# A nanobody against an HTH cro/C1-type domain protein

The starting nanobody covered a largely helical face of an HTH cro/C1-type domain-containing protein, where aromatic side chains sat among acidic ones, along with part of its N-terminal loop.

Target: MAEKFSHYDSADYLETEEDIRLYLEACQDEGGDDPAFIVHTLGVVARARNMSQLARDSGLTRAGLYKALSPEGNPSFATVQKVAKGLGLKLTIQPISQ

Starting nanobody: QVQLVESGGGLVQAGGSLRLSCAASGSISRADAAGWYRQAPGKQRELVAAIFLGGRTNYADSVKGRFTISRDNAKNTVYLQMNSLKPGDTAVYYCNLIFEKFDDVDEYWGQGTQVTVSS

Modelled complex:
Amino acid sequence: MAEKFSHYDSADYLETEEDIRLYLEACQDEGGDDPAFIVHTLGVVARARNMSQLARDSGLTRAGLYKALSPEGNPSFATVQKVAKGLGLKLTIQPISQ
Amino acid sequence: QVQLVESGGGLVQAGGSLRLSCAASGSISRADAAGWYRQAPGKQRELVAAIFLGGRTNYADSVKGRFTISRDNAKNTVYLQMNSLKPGDTAVYYCNLIFEKFDDVDEYWGQGTQVTVSS
């Protein structure tokens, strides 16, 4: 729907697991050291997968998951870790090579 | 607030090529989508091409194979390469950027650049 482009959810364009992997690589390259951006990108991936299943796997209610992944959510690190794990992702700490 | 300025439009003969540029006043690297739209006189604005964070692209059927959207995050610029231009491509071309929020979007538009394709 071209005329409603601004109302499309970018998660709708993540149709395959490869789409999700490529999206995450781009997000890491563009803002992987910004907590707010990480939360945003986890929200996009969560919407592309299954929000109900993710809530169960993360130990959150669906409403709690939506709030945590919103721009104003400011989730704890423990929450981010649970969400990432539920999405099949591993958070790692790497030395800054520069 | 991001300001967008399109350039590269002009008059070209059918079969020719043009490259449109859309320079942003701020970073585009985290935009969830960037796009080019066009509007011919008396017609509604239509999507021409979109590129999403992650590299996925979408094109109007009328331009597939002829137009290529790309973005250069280092230069904060979105491009539209237009090849094999036809008189029907004559329009004002607008770029936009979209930054998604949980329940809304921030949408930014340029002022447009005229493309005229003569027979």
């Amino acid at each position: 729907m071209a005329e409603k482009f601004s109302h499309y959810d970018s998660a709708d364009y993540l149709e395959t697991e490869e789409d999700i992997r490529l999206y995450l690589e781009a997000c890491q390259d563009e803002g992987g050291d910004d907590p707010a951006f990480i939360v945003h990108t986890l929200g996009v991936v969560a919407r592309a997968r299954n929000m109900s299943q993710l809530a169960r796997d993360s130990g959150l209610t669906r409403a709690g998951l939506y709030k945590a992944l919103s721009p104003e959510g400011n989730p704890s690190f423990a929450t981010v870790q649970k969400v990432a794990k539920g999405l099949g992702l591993k958070l790692t700490i790497q030395p800054i090579s520069q | 607030q991001v300001q967008l300025v399109e350039s590269g439009g002009g008059l070209v003969q059918a079969g020719g090529s043009l490259r449109l540029s859309c320079a942003a006043s701020g970073s585009i690297s985290r935009a969830d989508a960037a796009g080019w739209y066009r509007q011919a006189p008396g017609k509604q604005r239509e999507l021409v091409a979109a590129i999403f964070l992650g590299g996925r692209t979408n094109y109007a059927d009328s331009v597939k194979g002829r137009f290529t959207i790309s973005r250069d995050n280092a230069k904060n610029t979105v491009y539209l390469q237009m090849n094999s231009l036809k008189p029907g491509d004559t329009a004002v071309y607008y770029c936009n950027l979209i930054f998604e929020k949980f329940d809304d979007v921030d949408e930014y538009w340029g002022q447009g650049t005229q493309v005229t394709v003569s027979s």

All structures and outcomes came from computation, and none was measured. Numbering runs sequentially along each chain, without an antibody scheme. Each candidate carried swaps in the binder and was compared with the template, the best design up to that point.

## Contacts across the three CDRs

The first candidate combined S29F, R30V and F52V. In CDR1, Ser29 had touched target Glu30, while Arg30 lay against target Phe37 and formed a salt bridge with Asp34. In CDR2, Phe52 had met target Tyr13. This binder was predicted to underperform the template. It had no reliable pose, and no single swap could be blamed.

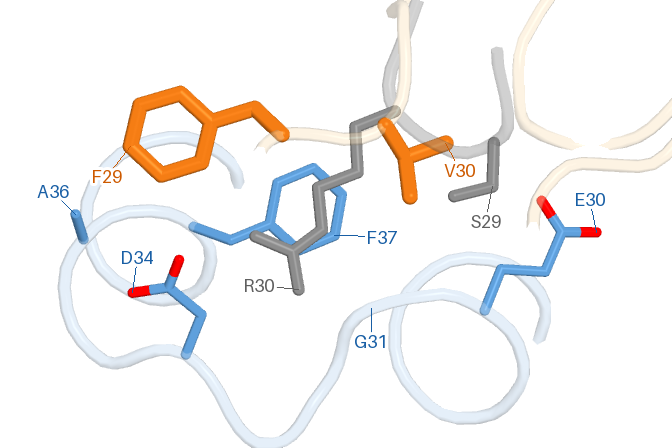
R30V and S29F near target Glu30, Asp34 and Phe37, with old side chains gray, new ones orange and target residues blue. In every panel, a dashed line is a polar contact in that particular model; some don't hold up in repeat predictions, and the text doesn't count them.

V105L lengthened a CDR3 side chain that had rested on target Ser6. It was likely a wash and was not kept. Leucine reached target Tyr8, but binder Glu107 lost its hydrogen bond to Ser6, perhaps cancelling the gain.

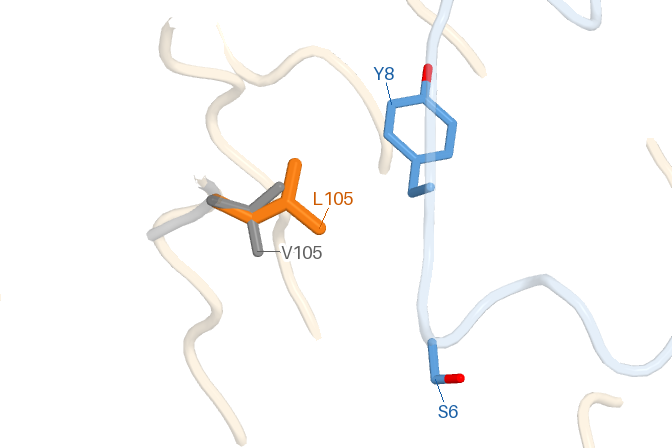
V105L with target Ser6 and Tyr8.

Next came S29K, N96M and F102L. Ser29 had contacted target Glu30, Asn96 had no steady partner, and Phe102 had covered target Tyr66, Ser70 and Pro71. The prediction was reduced binding. No dependable pose emerged to explain it.

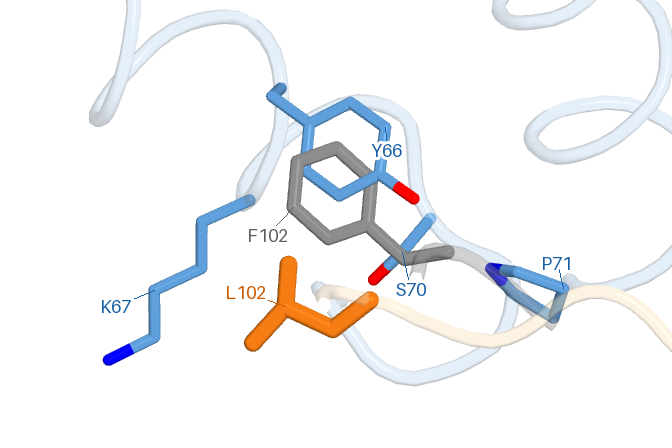
F102L near target Tyr66, Ser70 and Pro71.

S29Q, L53R and E100S altered Ser29 beside target Glu30, Leu53 against target Tyr23, Cys27 and Phe37, and Glu100, which bonded to target Ser10 and Arg47. Against the template, they were predicted to leave a poorer binder. The pose was uncertain, though putting charge into a hydrophobic patch and removing a salt bridge were both plausible costs.

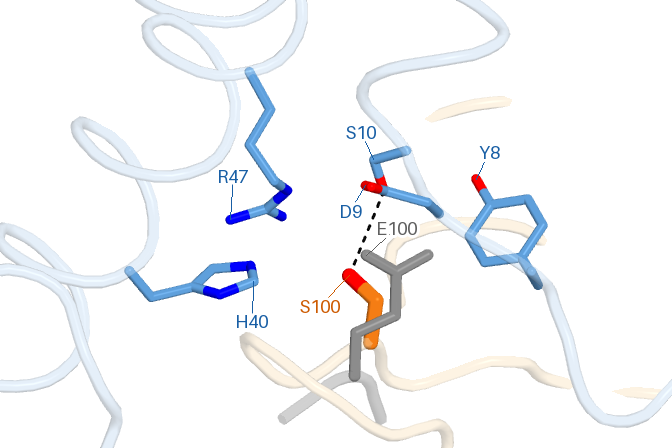
E100S near target Ser10, His40 and Arg47.

R56K, N58K and D103G followed. Arg56 had bonded to the target's Tyr13 backbone and paired with Glu15 and Asp19, while Asn58 and Asp103 had no steady contacts. This candidate outperformed the template in predicted binding and replaced it. Lys56 kept those bonds and packed against Asp19, Lys58 grazed Tyr13 and Glu15, and Gly103 stayed free. A more positive binder may have suited this acidic surface, although no swap was isolated.

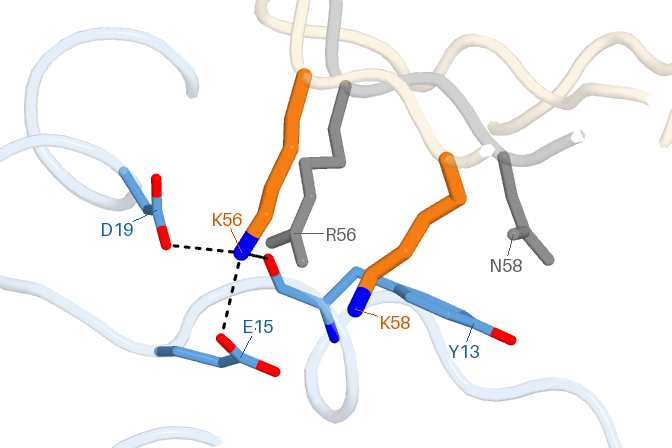
R56K and N58K with target Tyr13, Glu15 and Asp19.

## CDR1 and the target's Glu30–Phe37 stretch

S29P replaced a serine that now hydrogen-bonded to target Glu30. It was likely a setback. Proline made no steady contact, and its ring, which offers no hydrogen-bond donor, may also have constrained the loop.

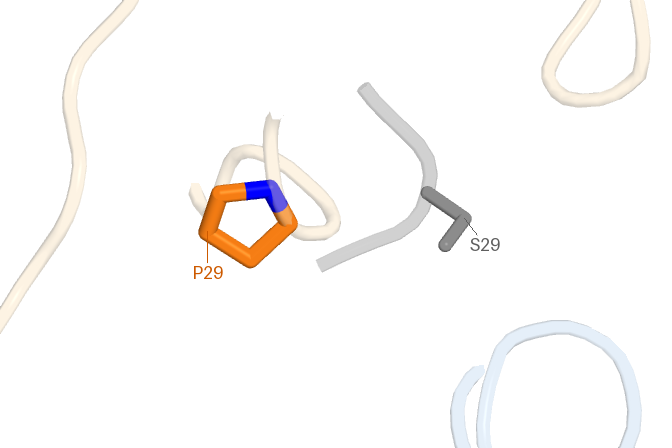
S29P, with the old binder laid onto the new pose and no target residue close enough to draw.

R30I changed the arginine that touched target Phe37, paired with Asp34 and bonded to the Glu30 backbone. The computed call was weaker binding. No reliable pose remained, suggesting that a short hydrophobic side chain could not replace arginine's reach and charge.

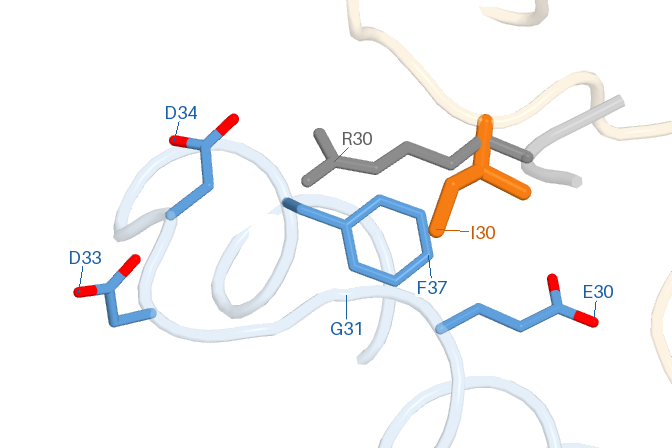
R30I near target Glu30, Asp34 and Phe37.

## CDR3 and the target's N-terminal loop

V105L was tried again, with Val105 now resting on target Tyr8. Against this template it was predicted to give a better binder, and it was carried forward. Leucine kept Tyr8 and made a backbone hydrogen bond to target Lys4, while binder Phe52 gained target Ser10, Leu14 and Tyr23. The swap's value apparently depended on how the rest of the binder sat.

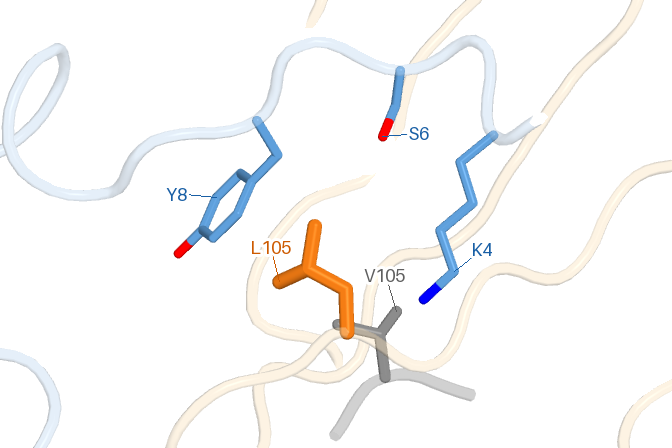
V105L with target Lys4, Ser6 and Tyr8.

D104A removed an aspartate that only brushed target Lys4. The resulting binder fell behind the template in predicted binding. Alanine found no partner, and binder Phe52 lost its added contacts. Even a loose attraction to Lys4 may have helped position the binder.

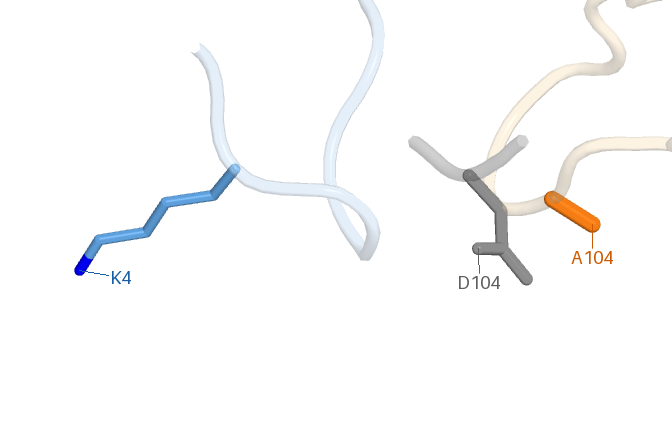
D104A near target Lys4.

## The central aromatic surface and its borders

F52N and F99W came together. Phe52 had touched target Tyr8, Ser10, Tyr13, Leu14 and Tyr23, whereas Phe99 had no steady contact. The pair was likely an improvement and became the template. Asn52 retained only Tyr13, and Trp99 had no steady partner. Elsewhere, binder Asp32 traded target His40 for Tyr23, and binder Glu100 reached target Val44. The interface may have settled differently, but neither swap could be credited alone.

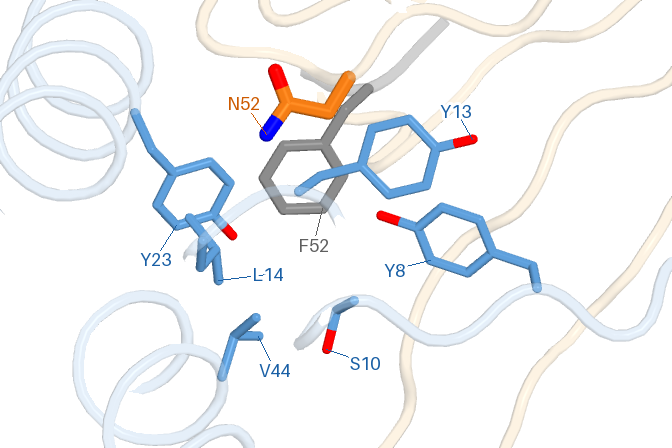
F52N with target Tyr8, Ser10, Tyr13, Leu14 and Tyr23.

E100F replaced the glutamate that bonded to target Ser10, touched Val44 and paired with Arg47. Predicted binding dropped sharply. The ring lay against target Ala36, Phe37 and His40 instead, and binder Lys58 lost its salt bridge to Glu15. Hydrophobic contact apparently could not replace the polar anchor.

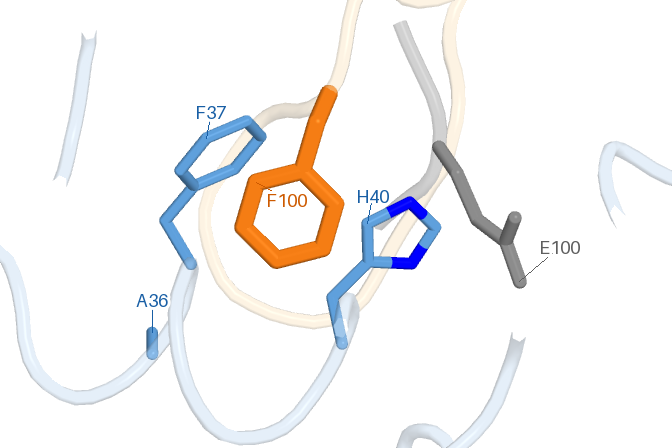
E100F with target Ala36, Phe37 and His40, the old binder laid onto the new pose.

R30F, N52D and I98Q changed the residues facing target Asp34 and Phe37, Tyr13, and Tyr8, respectively. They were predicted to leave a far poorer binder than the template. No trustworthy pose was found, though losing a positive charge and adding a negative one could have hurt on this acidic face.

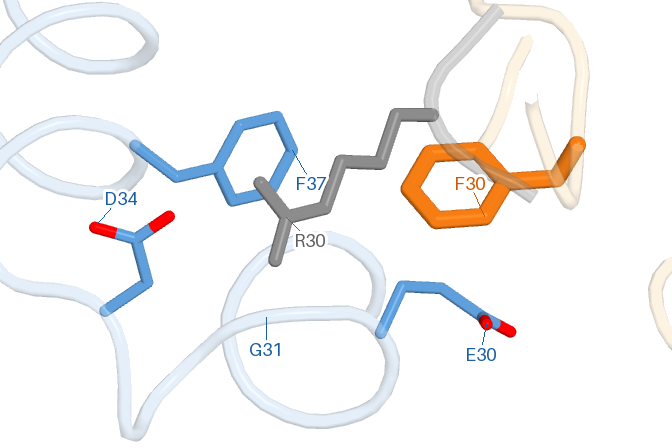
R30F near target Asp34 and Phe37, the variant laid onto the earlier design's pose.

Another candidate carried R30M, A50P and F102W. Arg30 had held target Asp34 and Phe37, Ala50 had touched Tyr13, and Phe102 had met Ser70 and Pro71. It was computed to bind less well than the template. Met30 touched target Gly31 and Phe37, Pro50 kept Tyr13, and Trp102 added Tyr66 and Leu69. The lost Asp34 salt bridge was one possible cause.

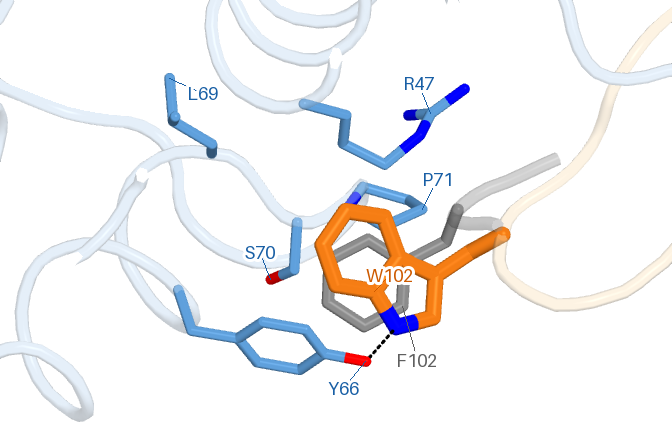
F102W with target Tyr66, Leu69, Ser70 and Pro71.

## CDR2, its neighbors and the target's Asp19–Glu30 helix

G54E added a side chain where glycine had skimmed target Leu22, Tyr23 and Ala26. It was likely a step backward. Glutamate packed against all three, but binder Asn73 lost its hydrogen bond to target Glu30. The added bulk may have disturbed the loop's close approach.

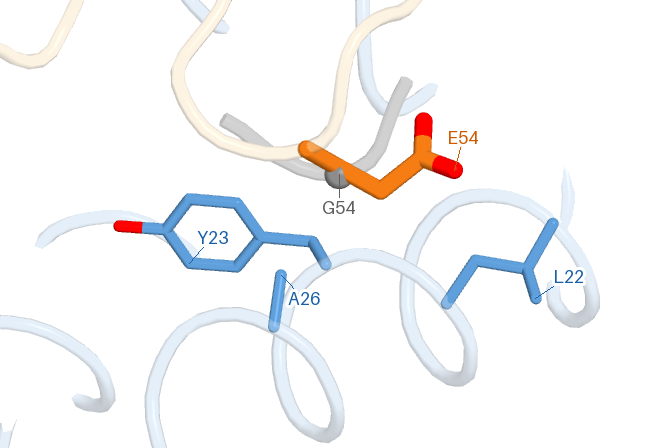
G54E with target Leu22, Tyr23 and Ala26.

A33T and G54S enlarged Ala33, which touched target Tyr8, and the same glycine. The prediction was much weaker binding. Thr33 hydrogen-bonded to Tyr8 and Ser54 met Leu22 and Tyr23, but binder Asp32 and Leu53 both lost target Tyr23. Crowding at either site could have been responsible.

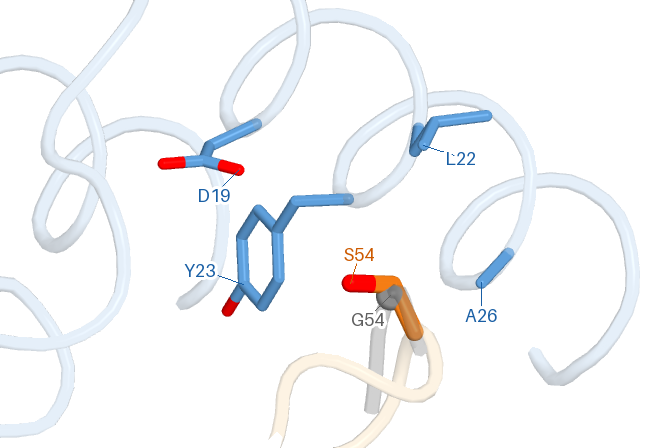
G54S near target Leu22, Tyr23 and Ala26.

D32N, A33S and G54V changed the aspartate bonded to target Tyr23, the alanine on Tyr8 and the glycine near Leu22. The expected result was a far poorer binder than the template. The pose shifted, with Asn32 and Ser33 on Tyr8 and Val54 on Leu22, and binder Arg30 lost Asp34 and Phe37. This again suggested little room at position 54, without isolating it.

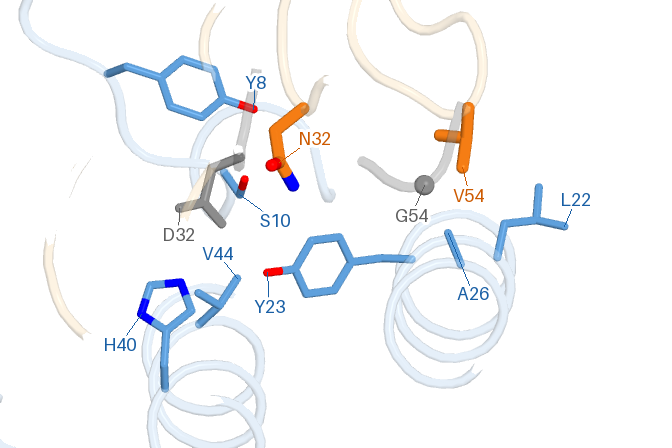
D32N and G54V near target Tyr8, Leu22 and Tyr23.

## Charged positions around the interface

R30F, A50Q and N96K replaced the arginine on target Asp34 and Phe37, the alanine on Tyr13 and an asparagine grazing Ser6. This binder trailed the template badly in predicted binding. Phe30 touched only target Glu30, Gln50 met Tyr8 and bonded to Tyr13, and Lys96 still only grazed Ser6. Losing the arginine's salt bridge probably contributed.

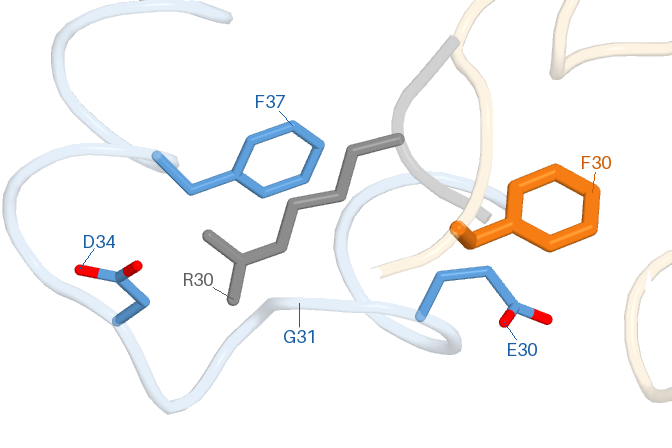
R30F near target Glu30, Asp34 and Phe37.

K56R and K58R exchanged two lysines. Lys56 had paired with target Asp19, and Lys58 with Glu15 while bonding to the Asp12 backbone, and both touched Tyr13. The exchange was likely neutral and was not kept. Arg56 took over both salt bridges, and Arg58 stayed against Asp12 and Tyr13, suggesting that either basic residue served here.

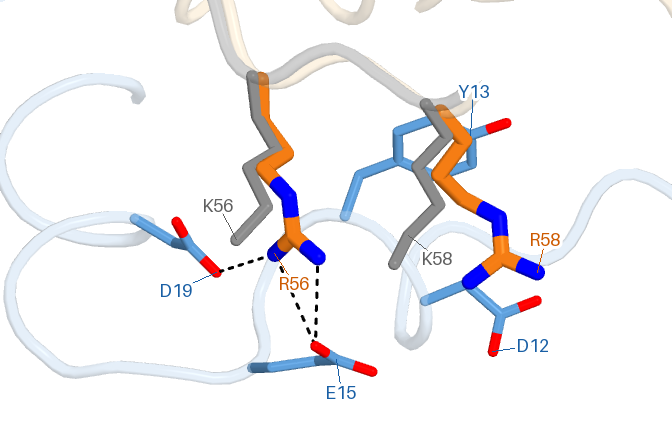
K56R and K58R with target Asp12, Tyr13, Glu15 and Asp19.

L53F and E107R changed the leucine on target Tyr23, Ala26 and Cys27, and the glutamate that touched target Phe5 and hydrogen-bonded to Ser6. The computed call was reduced binding. Phe53 added target Glu30 and Phe37, while Arg107 kept only Phe5. Lost Ser6 bonds or the larger ring could each have been the cost.

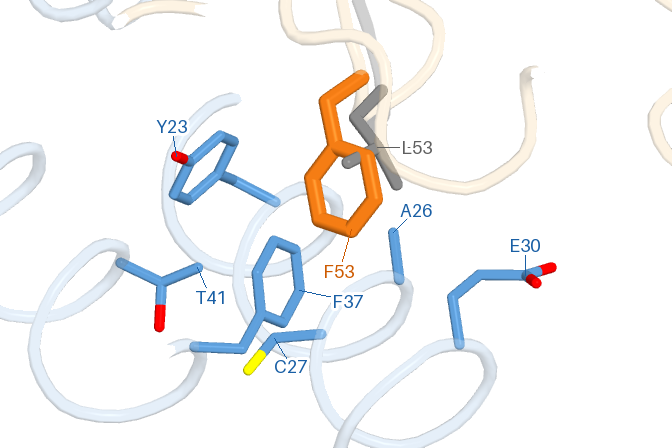
L53F with target Tyr23, Ala26, Cys27, Glu30 and Phe37.

## The complete interface

The best design carried F52N, R56K, N58K, F99W, D103G and V105L. It was predicted to bind far better than the starting nanobody, with moderate confidence in the modelled interface.

Final nanobody: QVQLVESGGGLVQAGGSLRLSCAASGSISRADAAGWYRQAPGKQRELVAAINLGGKTKYADSVKGRFTISRDNAKNTVYLQMNSLKPGDTAVYYCNLIWEKFGDLDEYWGQGTQVTVSS

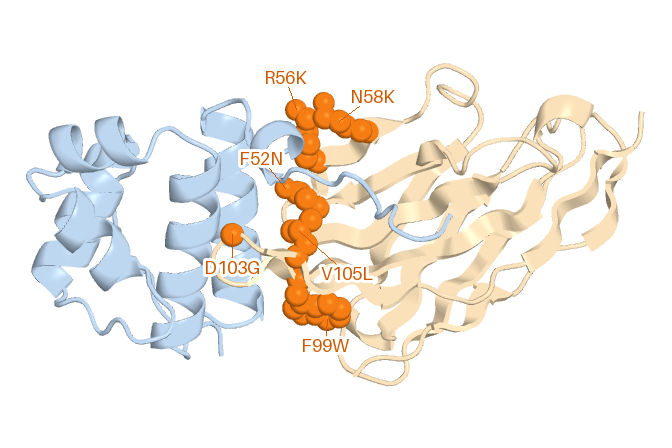
The final complex, target pale blue and binder pale orange, with side chains that differ from the start as orange spheres.

The predictions favored complementary charges: binder Arg30 at target Asp34 and Phe37, Glu100 at target Ser10 and Arg47, and lysine or arginine at binder positions 56 and 58 facing Glu15 and Asp19. Binder Ser29 beside target Glu30 and Asp104 near Lys4 also fared better than their replacements.

Among nonpolar contacts, the favored design placed Leu105 and Ile98 on target Tyr8, Leu53 on Tyr23, Ala26 and Cys27, and Phe102 on Ser70 and Pro71. Binder Asp32 and Glu107 supplied hydrogen bonds to target Tyr23 and Ser6. Apart from Leu105, these were not tested singly.

The predictions argued against hydrophobic replacements for Arg30 or Glu100, proline at position 29, and any of the side chains tried in place of Gly54. Extra packing was no dependable guide, since larger residues often touched more of the target while predicted binding fell.